Target: addiction module toxin, HicA family.

Target sequence: MPKIPRNISGKELAKLLGKFGYEVKREKGSHIRLVSNLKGYEHKITLPDHDPIKIGTLSNILNDIALYLKMTKEKLIEELFQK

Starting antibody Fv, numbered sequentially along each chain: VH: EVTLKESGPALVKPTQTLTLTCTFSGFSEPFEGYNAGWIRQPPGKALEWLANIFFFDLKVYNPSLKNRLTISKDTSKNQVVLTMTNMDPVDTATYYCARISSGVFSVWGQGTMVTVSS VL: DIQMTQSPSSLSASVGDRVTITCLASEDINNPLAWYQQKPGKAPKLLIYAASTLQSGVPSRFSGSGSGTDYTLTISSLQPEDFATYYCQQYNGYPFTFGGGTKVEIK

Here is the predicted structure of the unmutated complex.
């Protein structure tokens, strides 16, 4: 069972999402805005610029990303956080 | 309109280290936000992906070459730099840098030919 | 690694012909596929990304289709300036991989 990290920051997550076509559009206030067009349509997400991101917020963000990438949340967690 | 230009030596001796630079011009967003990659093409052959660098310095390398490659950004010069160690005649190719937009190589430099010969 | 098998390796066609180039992935890539055009002595140029999305500034005679493992680039009415080599590239997974290319010659 892949584990969601409890200590990841918004900037660390934004970094890891780069390989899935997410690009930072701006950092404003306490938020980081990302956009991906990897699947041929736009997916916009906003990450809290917190260290760490609250686990419930992180889980919801990962659900949204997994739906866009057409993969399971478990597979996404492996791709982002596992070696 | 973003343009990219590769620069580096045209001739390298076997075992030497190759350093290539990709200079960005005409960008309207801060340079730090641009993603980039390197691709090579041996004469008359297909394209081969080498490495990418993403926002926040995430780096991804072709695993067949990963021990030989280093990719970085030099934000003071608006450049992306590729270093490739232990060059061999089989590494003779045109080397391209490219801007990455949402994972795809959207804008390419003109390429620079690198010949590896004694 | 995801292997991309591109066919044909070359073709000759007349101006006005419909040209179809295929690319097969060794596993399901499900949309992150690009097509590039490369003219002799020039850098590749992005034509299509995400399997079917036309890049800005690319003529509408170029189109892409496909899903899963099977992808197609179509030129609906071949023009003299379309003499080039065409490459597919998957960017669903690393390492990124390209097809072997299709050389299109105009007769």
């Amino acid at each position: 069972m892949p584990k969601i990290p409890r200590n990841i920051s918004g900037k660390e997550l934004a970094k890891l999402l780069g390989k899935f076509g997410y690009e930072v559009k701006r950092e404003k206030g306490s938020h980081i805005r990302l956009v991906s067009n990897l699947k041929g349509y736009e997916h916009k997400i906003t990450l809290p610029d917190h260290d760490p991101i609250k686990i419930g917020t992180l889980s919801n963000i990962l659900n949204d990303i997994a739906l866009y990438l057409k993969m399971t949340k478990e597979k996404l967690i492996e791709e982002l956080f596992q070696k | 309109e973003v343009t990219l230009k590769e620069s580096g030596p045209a001739l390298v001796k076997p075992t030497q280290t190759l350093t290539l630079t990709c200079t960005f011009s005409g960008f309207s967003e801060p340079f730090e936000g641009y993603n980039a990659g390197w691709i090579r093409q041996p004469p008359g052959k297909a394209l081969e992906w080498l490495a990418n660098i993403f926002f926040f310095d995430l780096k991804v390398y072709n695993p067949s070459l990963k021990n030989r490659l280093t990719i970085s950004k030099d934000t003071s010069k608006n450049q992306v730099v590729l270093t490739m160690t232990n060059m061999d005649p089989v590494d003779t190719a045109t080397y391209y840098c490219a801007r990455i937009s949402s994972g795809v190589f959207s804008v390419w430099g003109q390429g620079t030919m690198v010949t590896v010969s004694s | 690694d995801i292997q991309m098998t591109q066919s044909p390796s070359s073709l000759s066609a007349s101006v006005g012909d419909r040209v179809t180039i295929t690319c097969l992935a060794s596993e399901d890539i499900n949309n992150p596929l690009a097509w590039y055009q490369q003219k002799p002595g020039k850098a590749p140029k992005l034509l299509i990304y995400a399997a079917s999305t036309l890049q800005s500034g690319v003529p509408s005679r170029f189109s892409g289709s496909g899903s899963g493992t099977d992808y197609t680039l179509t030129i609906s009415s071949l023009q003299p300036e379309d003499f080039a080599t065409y490459y597919c590239q998957q960017y669903n997974g690393y390492p990124f991989t390209f097809g072997g290319g299709t050389k299109v010659e105009i007769k």

Every structure and binding outcome here is a computer prediction, not a measurement.

## Step 1: heavy 102, light 50

Here is what heavy p.Ser102Leu with light p.Ala50His does to the starting design, the first incumbent: it sharply lowers predicted affinity.

Heavy Ser102, in CDR-H3, makes a backbone hydrogen bond to target Glu23 and rests against target Asn37. Light Ala50, in CDR-L2, only grazes target Leu38, Lys39 and Gly40. The larger side chains may crowd these spots, but the variant has no reliable pose and neither swap is tested alone. Both are dropped.

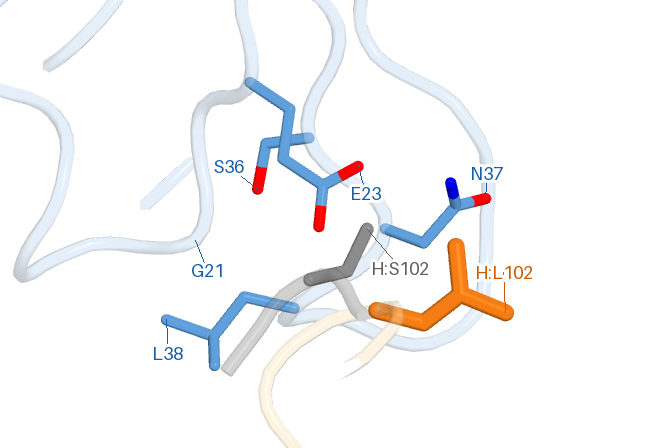
Heavy p.Ser102Leu near target Glu23, Asn37 and Leu38, with the old side chain gray, the new one orange and target residues blue. Each close-up shows one of several predicted models, with close polar atoms joined by dashes; the text goes by what most predictions agree on, which may be fewer bonds.

## Step 2: heavy 55, light 32

The pair heavy p.Phe55Val and light p.Pro32Met is predicted to underperform the incumbent by a wide margin.

Heavy Phe55, in CDR-H2, lies against target Val24, and light Pro32, in CDR-L1, against target Leu38 and Lys39. Valine offers less hydrophobic surface than phenylalanine, while methionine replaces a rigid ring with a flexible chain. Either could matter, but the variant cannot be placed with confidence. The incumbent stays.

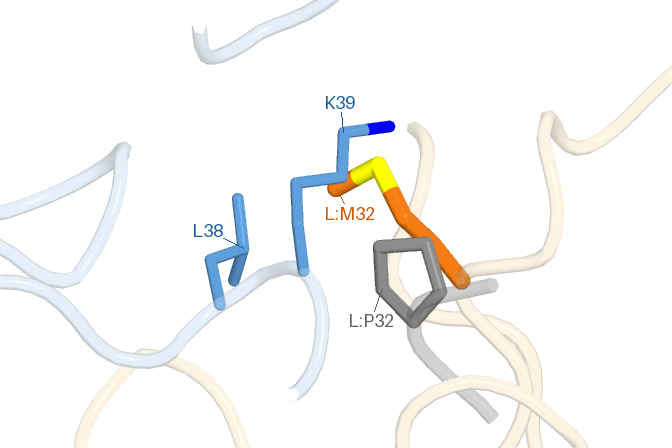
Light p.Pro32Met beside target Leu38 and Lys39.

## Step 3: heavy 58

Built from the incumbent, the heavy p.Leu58Asp variant is modelled as much the weaker binder.

Heavy Leu58, in CDR-H2, nestles against target Lys15 and Leu16. An acid might seem a natural partner for lysine, yet no dependable pose emerges. Lysine also has a long hydrocarbon stem, and leucine probably suits that surface better than a short, charged aspartate does. Leucine is retained.

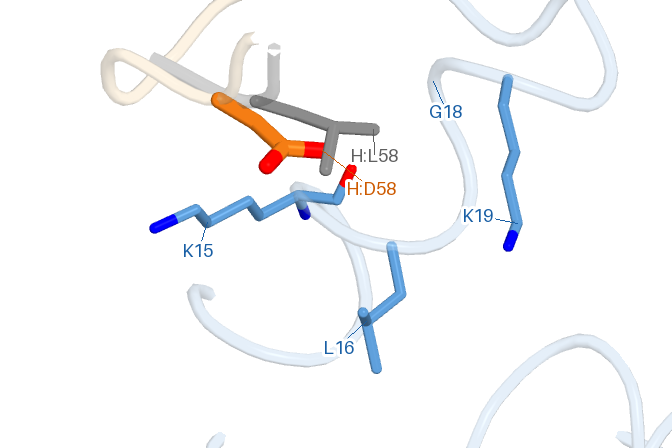
Heavy p.Leu58Asp with target Lys15, Leu16, Gly18 and Lys19.

## Step 4: heavy 54, light 94

Together, heavy p.Phe54Leu and light p.Tyr94Ala greatly reduce computed affinity.

Heavy Phe54, in CDR-H2, covers target Gly18 and Lys19, and light Tyr94, in CDR-L3, meets the same lysine. Glycine leaves a flat patch on the target helix that a ring can lie across. Removing both rings plausibly uncovers this area, although the new pose is uncertain and the cost cannot be split between the swaps. Neither is kept.

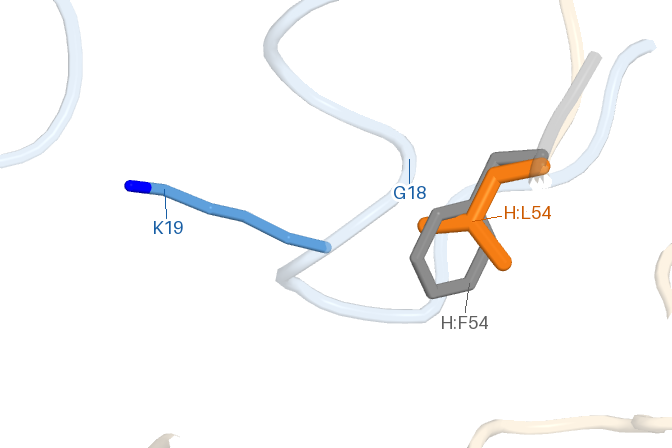
Heavy p.Phe54Leu near target Gly18 and Lys19, with the variant laid onto the earlier design's pose.

## Step 5: heavy 55 and 56

Set against the incumbent, heavy p.Phe55Leu with heavy p.Phe56Asp falls short in predicted binding.

These neighbouring CDR-H2 rings have different partners: heavy Phe55 touches target Val24, while heavy Phe56 sits on target Lys11, Ala14 and Lys15. The variant yields no trustworthy pose. Lost hydrophobic contact is a reasonable guess, with either swap possibly responsible. The starting design remains the incumbent.

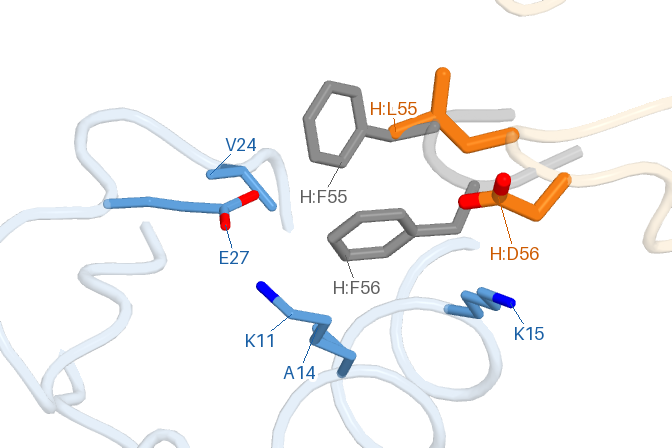
Heavy p.Phe55Leu and p.Phe56Asp with target Lys11, Ala14, Lys15 and Val24.

## Step 6: heavy 103, light 32

The variant carrying heavy p.Gly103Leu and light p.Pro32Asp is predicted to bind far more strongly than the incumbent.

Heavy Gly103, in CDR-H3, hardly reaches target Gly21, whereas leucine settles against target Lys19, Phe20, Gly21 and Leu38. At light 32, proline's contact with target Leu38 and Lys39 gives way to a salt bridge between aspartate and that lysine. Heavy Ser102 also gains a hydrogen bond to the backbone of target Gly21, along with packing against target Gly21 and Leu38.

Filling a hydrophobic gap and pairing a charge could both help, and their shares are unknown. Both swaps pass into the new incumbent.

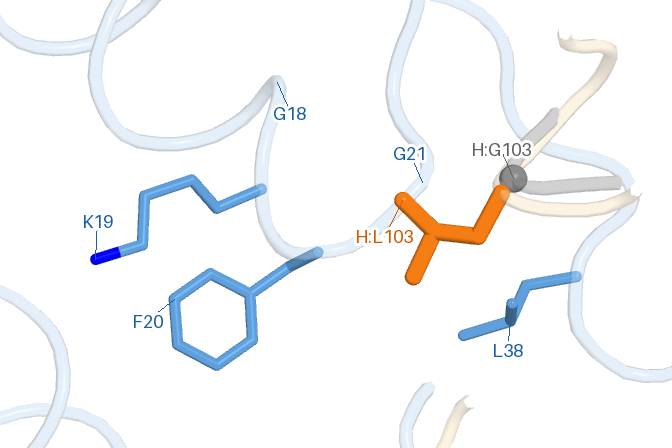
Heavy p.Gly103Leu among target Lys19, Phe20, Gly21 and Leu38.

## Step 7: heavy 35 and 56

Combining heavy p.Asn35Val with heavy p.Phe56Tyr lowers expected affinity steeply.

In the incumbent, heavy Asn35 of CDR-H1 just brushes target Glu23, and heavy Phe56 contacts target Lys11, Ala14, Lys15 and Glu27. Neither replacement holds a consistent contact, and heavy Ser102 loses its packing against target Gly21. Tyrosine's hydroxyl may be awkward to bury, or valine may disturb the base of its loop. The pair is discarded.

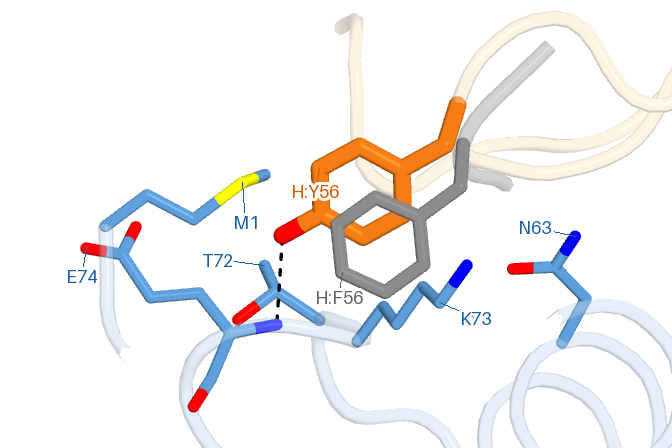
Heavy p.Phe56Tyr with target Met1, Asn63, Thr72, Lys73 and Glu74, the old binder laid onto the new pose.

## Step 8: heavy 56

On its own, heavy p.Phe56Gln trails far behind the incumbent in modelled binding.

The phenylalanine spans target Lys11, Ala14, Lys15 and Glu27, while the glutamine variant has no convincing pose. Despite the charged residues around it, this position seems to need a nonpolar side chain, presumably to cover the alanine and the lysine stems. Phenylalanine stays.

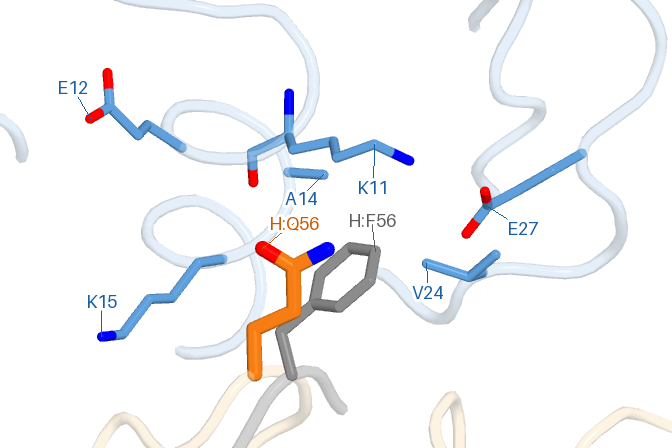
Heavy p.Phe56Gln facing target Lys11, Ala14, Lys15 and Glu27.

## Step 9: heavy 33

Made from the incumbent, the heavy p.Gly33Tyr variant is the stronger predicted binder.

Heavy Gly33, in CDR-H1, has no lasting contact with the target. Tyrosine reaches a target strand, lying against Val24 and Glu27 and hydrogen bonding to that glutamate. Heavy Phe55 also picks up target Ala14, Gly18 and Tyr22. A ring with a polar tip appears well matched to a spot where hydrophobic and acidic residues adjoin. The swap is carried forward.

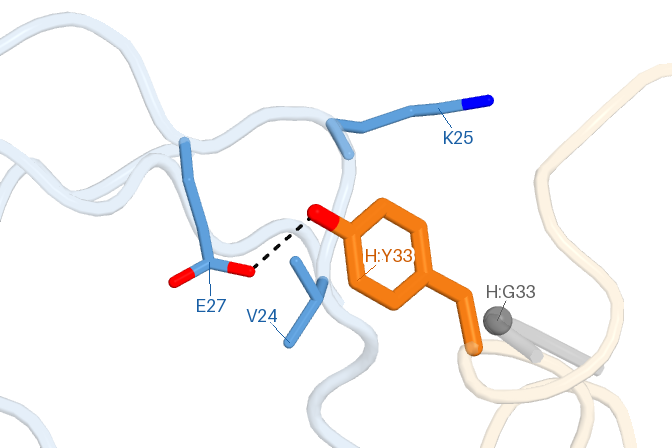
Heavy p.Gly33Tyr beside target Val24, Lys25 and Glu27.

## Step 10: light 49 and 91

Here is what light p.Tyr49Arg with light p.Tyr91Trp does: it cuts predicted affinity severely.

Light Tyr49, a framework residue, skims target Asn37 and Gly40, and arginine skims only the asparagine. In CDR-L3, tryptophan at light 91 meets target Leu38 just as tyrosine does. These small differences in contact do not explain so large a drop. Both tyrosines are retained.

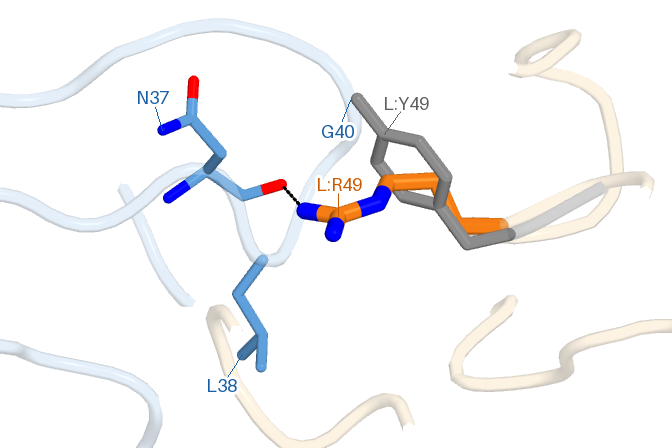
Light p.Tyr49Arg near target Asn37, Leu38 and Gly40.

## Step 11: light 50

The swap light p.Ala50Trp is computed to underperform the incumbent.

Light Ala50 now rests on target Lys39. Tryptophan touches more, covering target Leu38, Lys39, Gly40 and Lys70, and heavy Tyr33 gains a hydrogen bond to the backbone of target Glu27. However, light Asn30 loses its hydrogen bonds with target Lys39 and Leu69, and light Tyr94 loses its bond to the backbone of target Lys19. The bulky ring may nudge the light chain out of position, costing more than the added surface returns. Alanine stays.

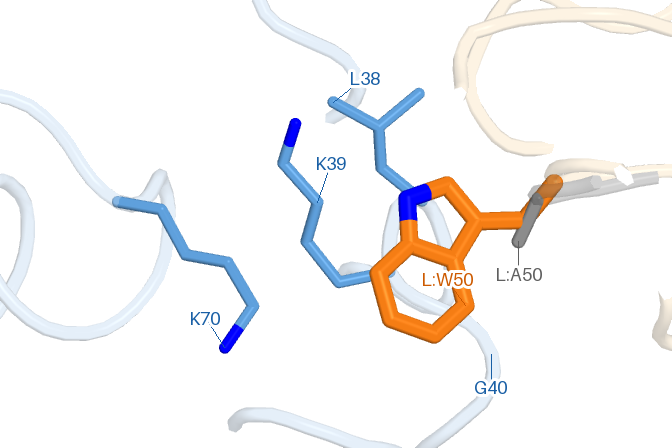
Light p.Ala50Trp with target Leu38, Lys39, Gly40 and Lys70.

## Step 12: heavy 56

The heavy p.Phe56Leu variant is predicted to bind about as strongly as the incumbent it comes from.

Leucine keeps target Lys11 and Lys15 but gives up phenylalanine's contacts with target Ala14, Val24 and Glu27. Heavy Phe55 loses target Gly18, Tyr22 and Glu23, and heavy Arg99 comes near the like charge of target Lys25. Perhaps in compensation, heavy Tyr33 gains packing against that lysine and a hydrogen bond to the backbone of target Glu27.

Beside the glutamine result, this suggests that hydrophobicity matters more than aromaticity at heavy 56. With no gain, the incumbent keeps phenylalanine.

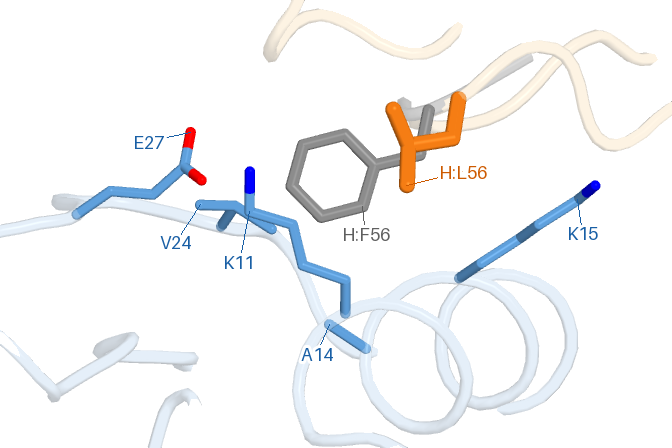
Heavy p.Phe56Leu with target Lys11, Ala14, Lys15, Val24 and Glu27.

## Step 13: heavy 55

Introducing heavy p.Phe55Glu lowers the binder's modelled affinity.

Heavy Phe55 sits between helix and strands, among target Ala14, Gly18, Tyr22, Glu23, Val24 and Leu34. Glutamate instead forms a salt bridge with target Arg26. Heavy Tyr33 shifts onto that arginine, losing its hold on target Val24 and Glu27, while heavy Phe56 gains a backbone hydrogen bond to target Lys15. The new polar contacts apparently cannot repay the lost packing, and the swap is dropped.

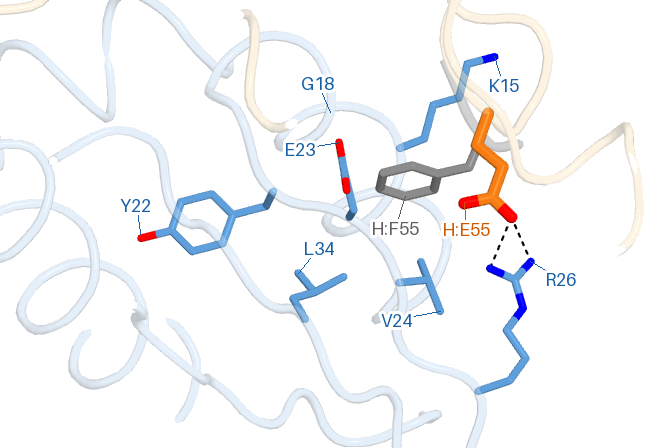
Heavy p.Phe55Glu among target Gly18, Tyr22, Val24, Arg26 and Leu34.

## Step 14: heavy 34

In predicted binding, heavy p.Tyr34Ile outperforms the incumbent.

Neither tyrosine nor isoleucine at this CDR-H1 position keeps a steady contact with the target, so the contacts offer no explanation. An indirect effect on the loop carrying heavy Tyr33 is possible. The variant becomes the incumbent.

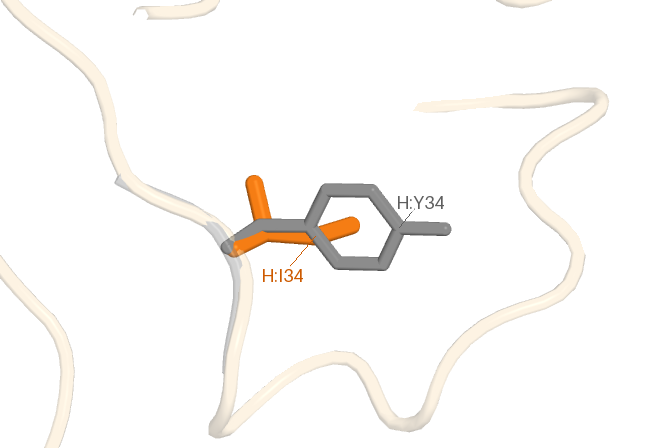
Heavy p.Tyr34Ile, with no target residue close enough to be drawn.

## Step 15: heavy 33

Derived from the incumbent, the heavy p.Tyr33Asn variant is expected to be a far weaker binder.

Tyrosine lies on target Val24 and Glu27 and hydrogen bonds to the latter. With asparagine, the complex cannot be modelled reliably. Asparagine can form hydrogen bonds too, but like the original glycine it probably lacks the reach and surface to engage this strand. Tyrosine is kept.

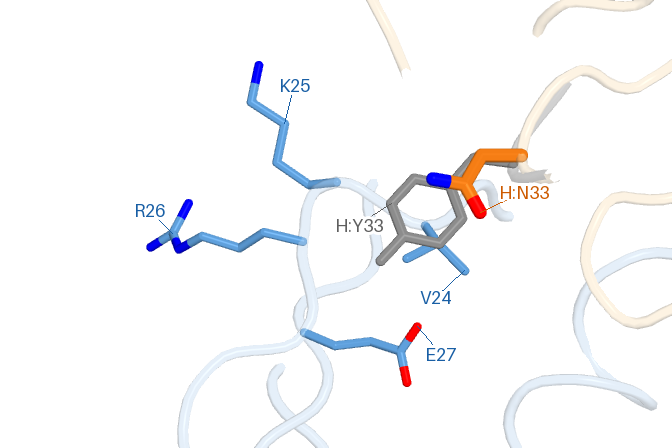
Heavy p.Tyr33Asn near target Val24, Lys25, Arg26 and Glu27, with the variant laid onto the earlier design's pose.

## Step 16: heavy 33 and 56

Applied together, heavy p.Tyr33Arg and heavy p.Phe56Tyr bring predicted affinity down a long way.

Arginine might be expected to pair with target Glu27, yet it finds no stable partner, and the contacts of heavy Tyr33 with target Val24 and Glu27 disappear. Tyrosine at heavy 56 retains only target Lys11 and Lys15, and heavy Phe55 loses target Leu34. Losing the ring at heavy 33 could be enough, given step 15. Tyrosine at heavy 56 is never tested alone, so its own cost is unresolved. Neither swap is kept.

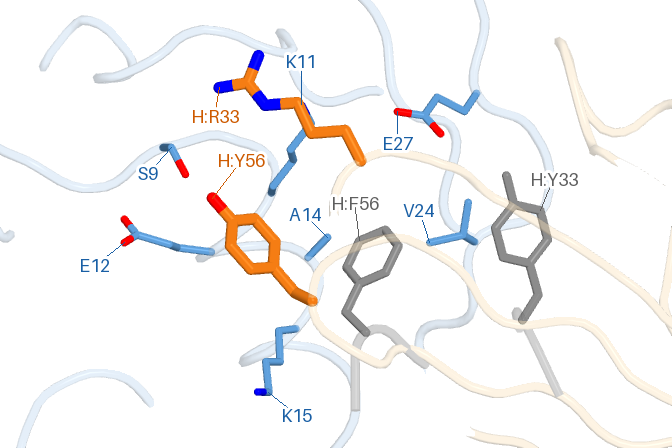
Heavy p.Tyr33Arg and p.Phe56Tyr with target Lys11, Ala14, Lys15, Val24 and Glu27.

## The final design

The best of the series is the step 14 variant, which carries heavy p.Gly33Tyr, p.Tyr34Ile and p.Gly103Leu, plus light p.Pro32Asp. It ranks far above the starting design in predicted binding, and its interface is modelled with confidence.

Final sequence: VH: EVTLKESGPALVKPTQTLTLTCTFSGFSEPFEYINAGWIRQPPGKALEWLANIFFFDLKVYNPSLKNRLTISKDTSKNQVVLTMTNMDPVDTATYYCARISSLVFSVWGQGTMVTVSS VL: DIQMTQSPSSLSASVGDRVTITCLASEDINNDLAWYQQKPGKAPKLLIYAASTLQSGVPSRFSGSGSGTDYTLTISSLQPEDFATYYCQQYNGYPFTFGGGTKVEIK

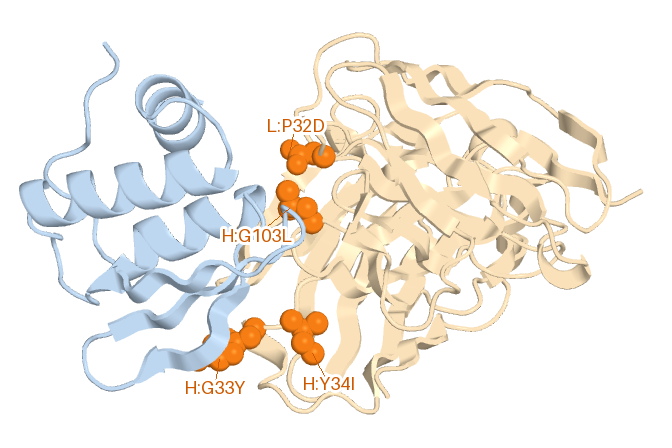
The whole final complex, with the target pale blue, the binder pale orange and the side chains that differ from the start as orange spheres.

## What the predictions favor

Along the target's lysine-rich helix, the predictions favor hydrophobic side chains in CDR-H2. Heavy Phe54 covers target Gly18 and Lys19, heavy Phe55 fills the space between helix and strands, and heavy Leu58 lies on target Lys15 and Lys19. Heavy 56 accepts phenylalanine or leucine. On the adjoining strand, target Val24 and Glu27 are best served by tyrosine at heavy 33. Isoleucine is preferred to tyrosine at heavy 34, for unclear reasons.

Around the target's loops, they favor leucine at heavy 103, against target Phe20 and Leu38, together with aspartate at light 32, opposite target Lys39. These two are supported only as a pair. The best design also keeps light Tyr91 on target Leu38, a small residue at light 50, and hydrogen bonds to the target backbone from heavy Ser102, light Asn30 and light Tyr94.

The predictions argue against acids at heavy 55 or 58, glutamine at heavy 56, glycine or asparagine at heavy 33, and tryptophan at light 50. A nearby positive charge on the target is not reason enough to trade a well-packed hydrophobic residue for an acid, and extra contact may not pay when it displaces existing hydrogen bonds.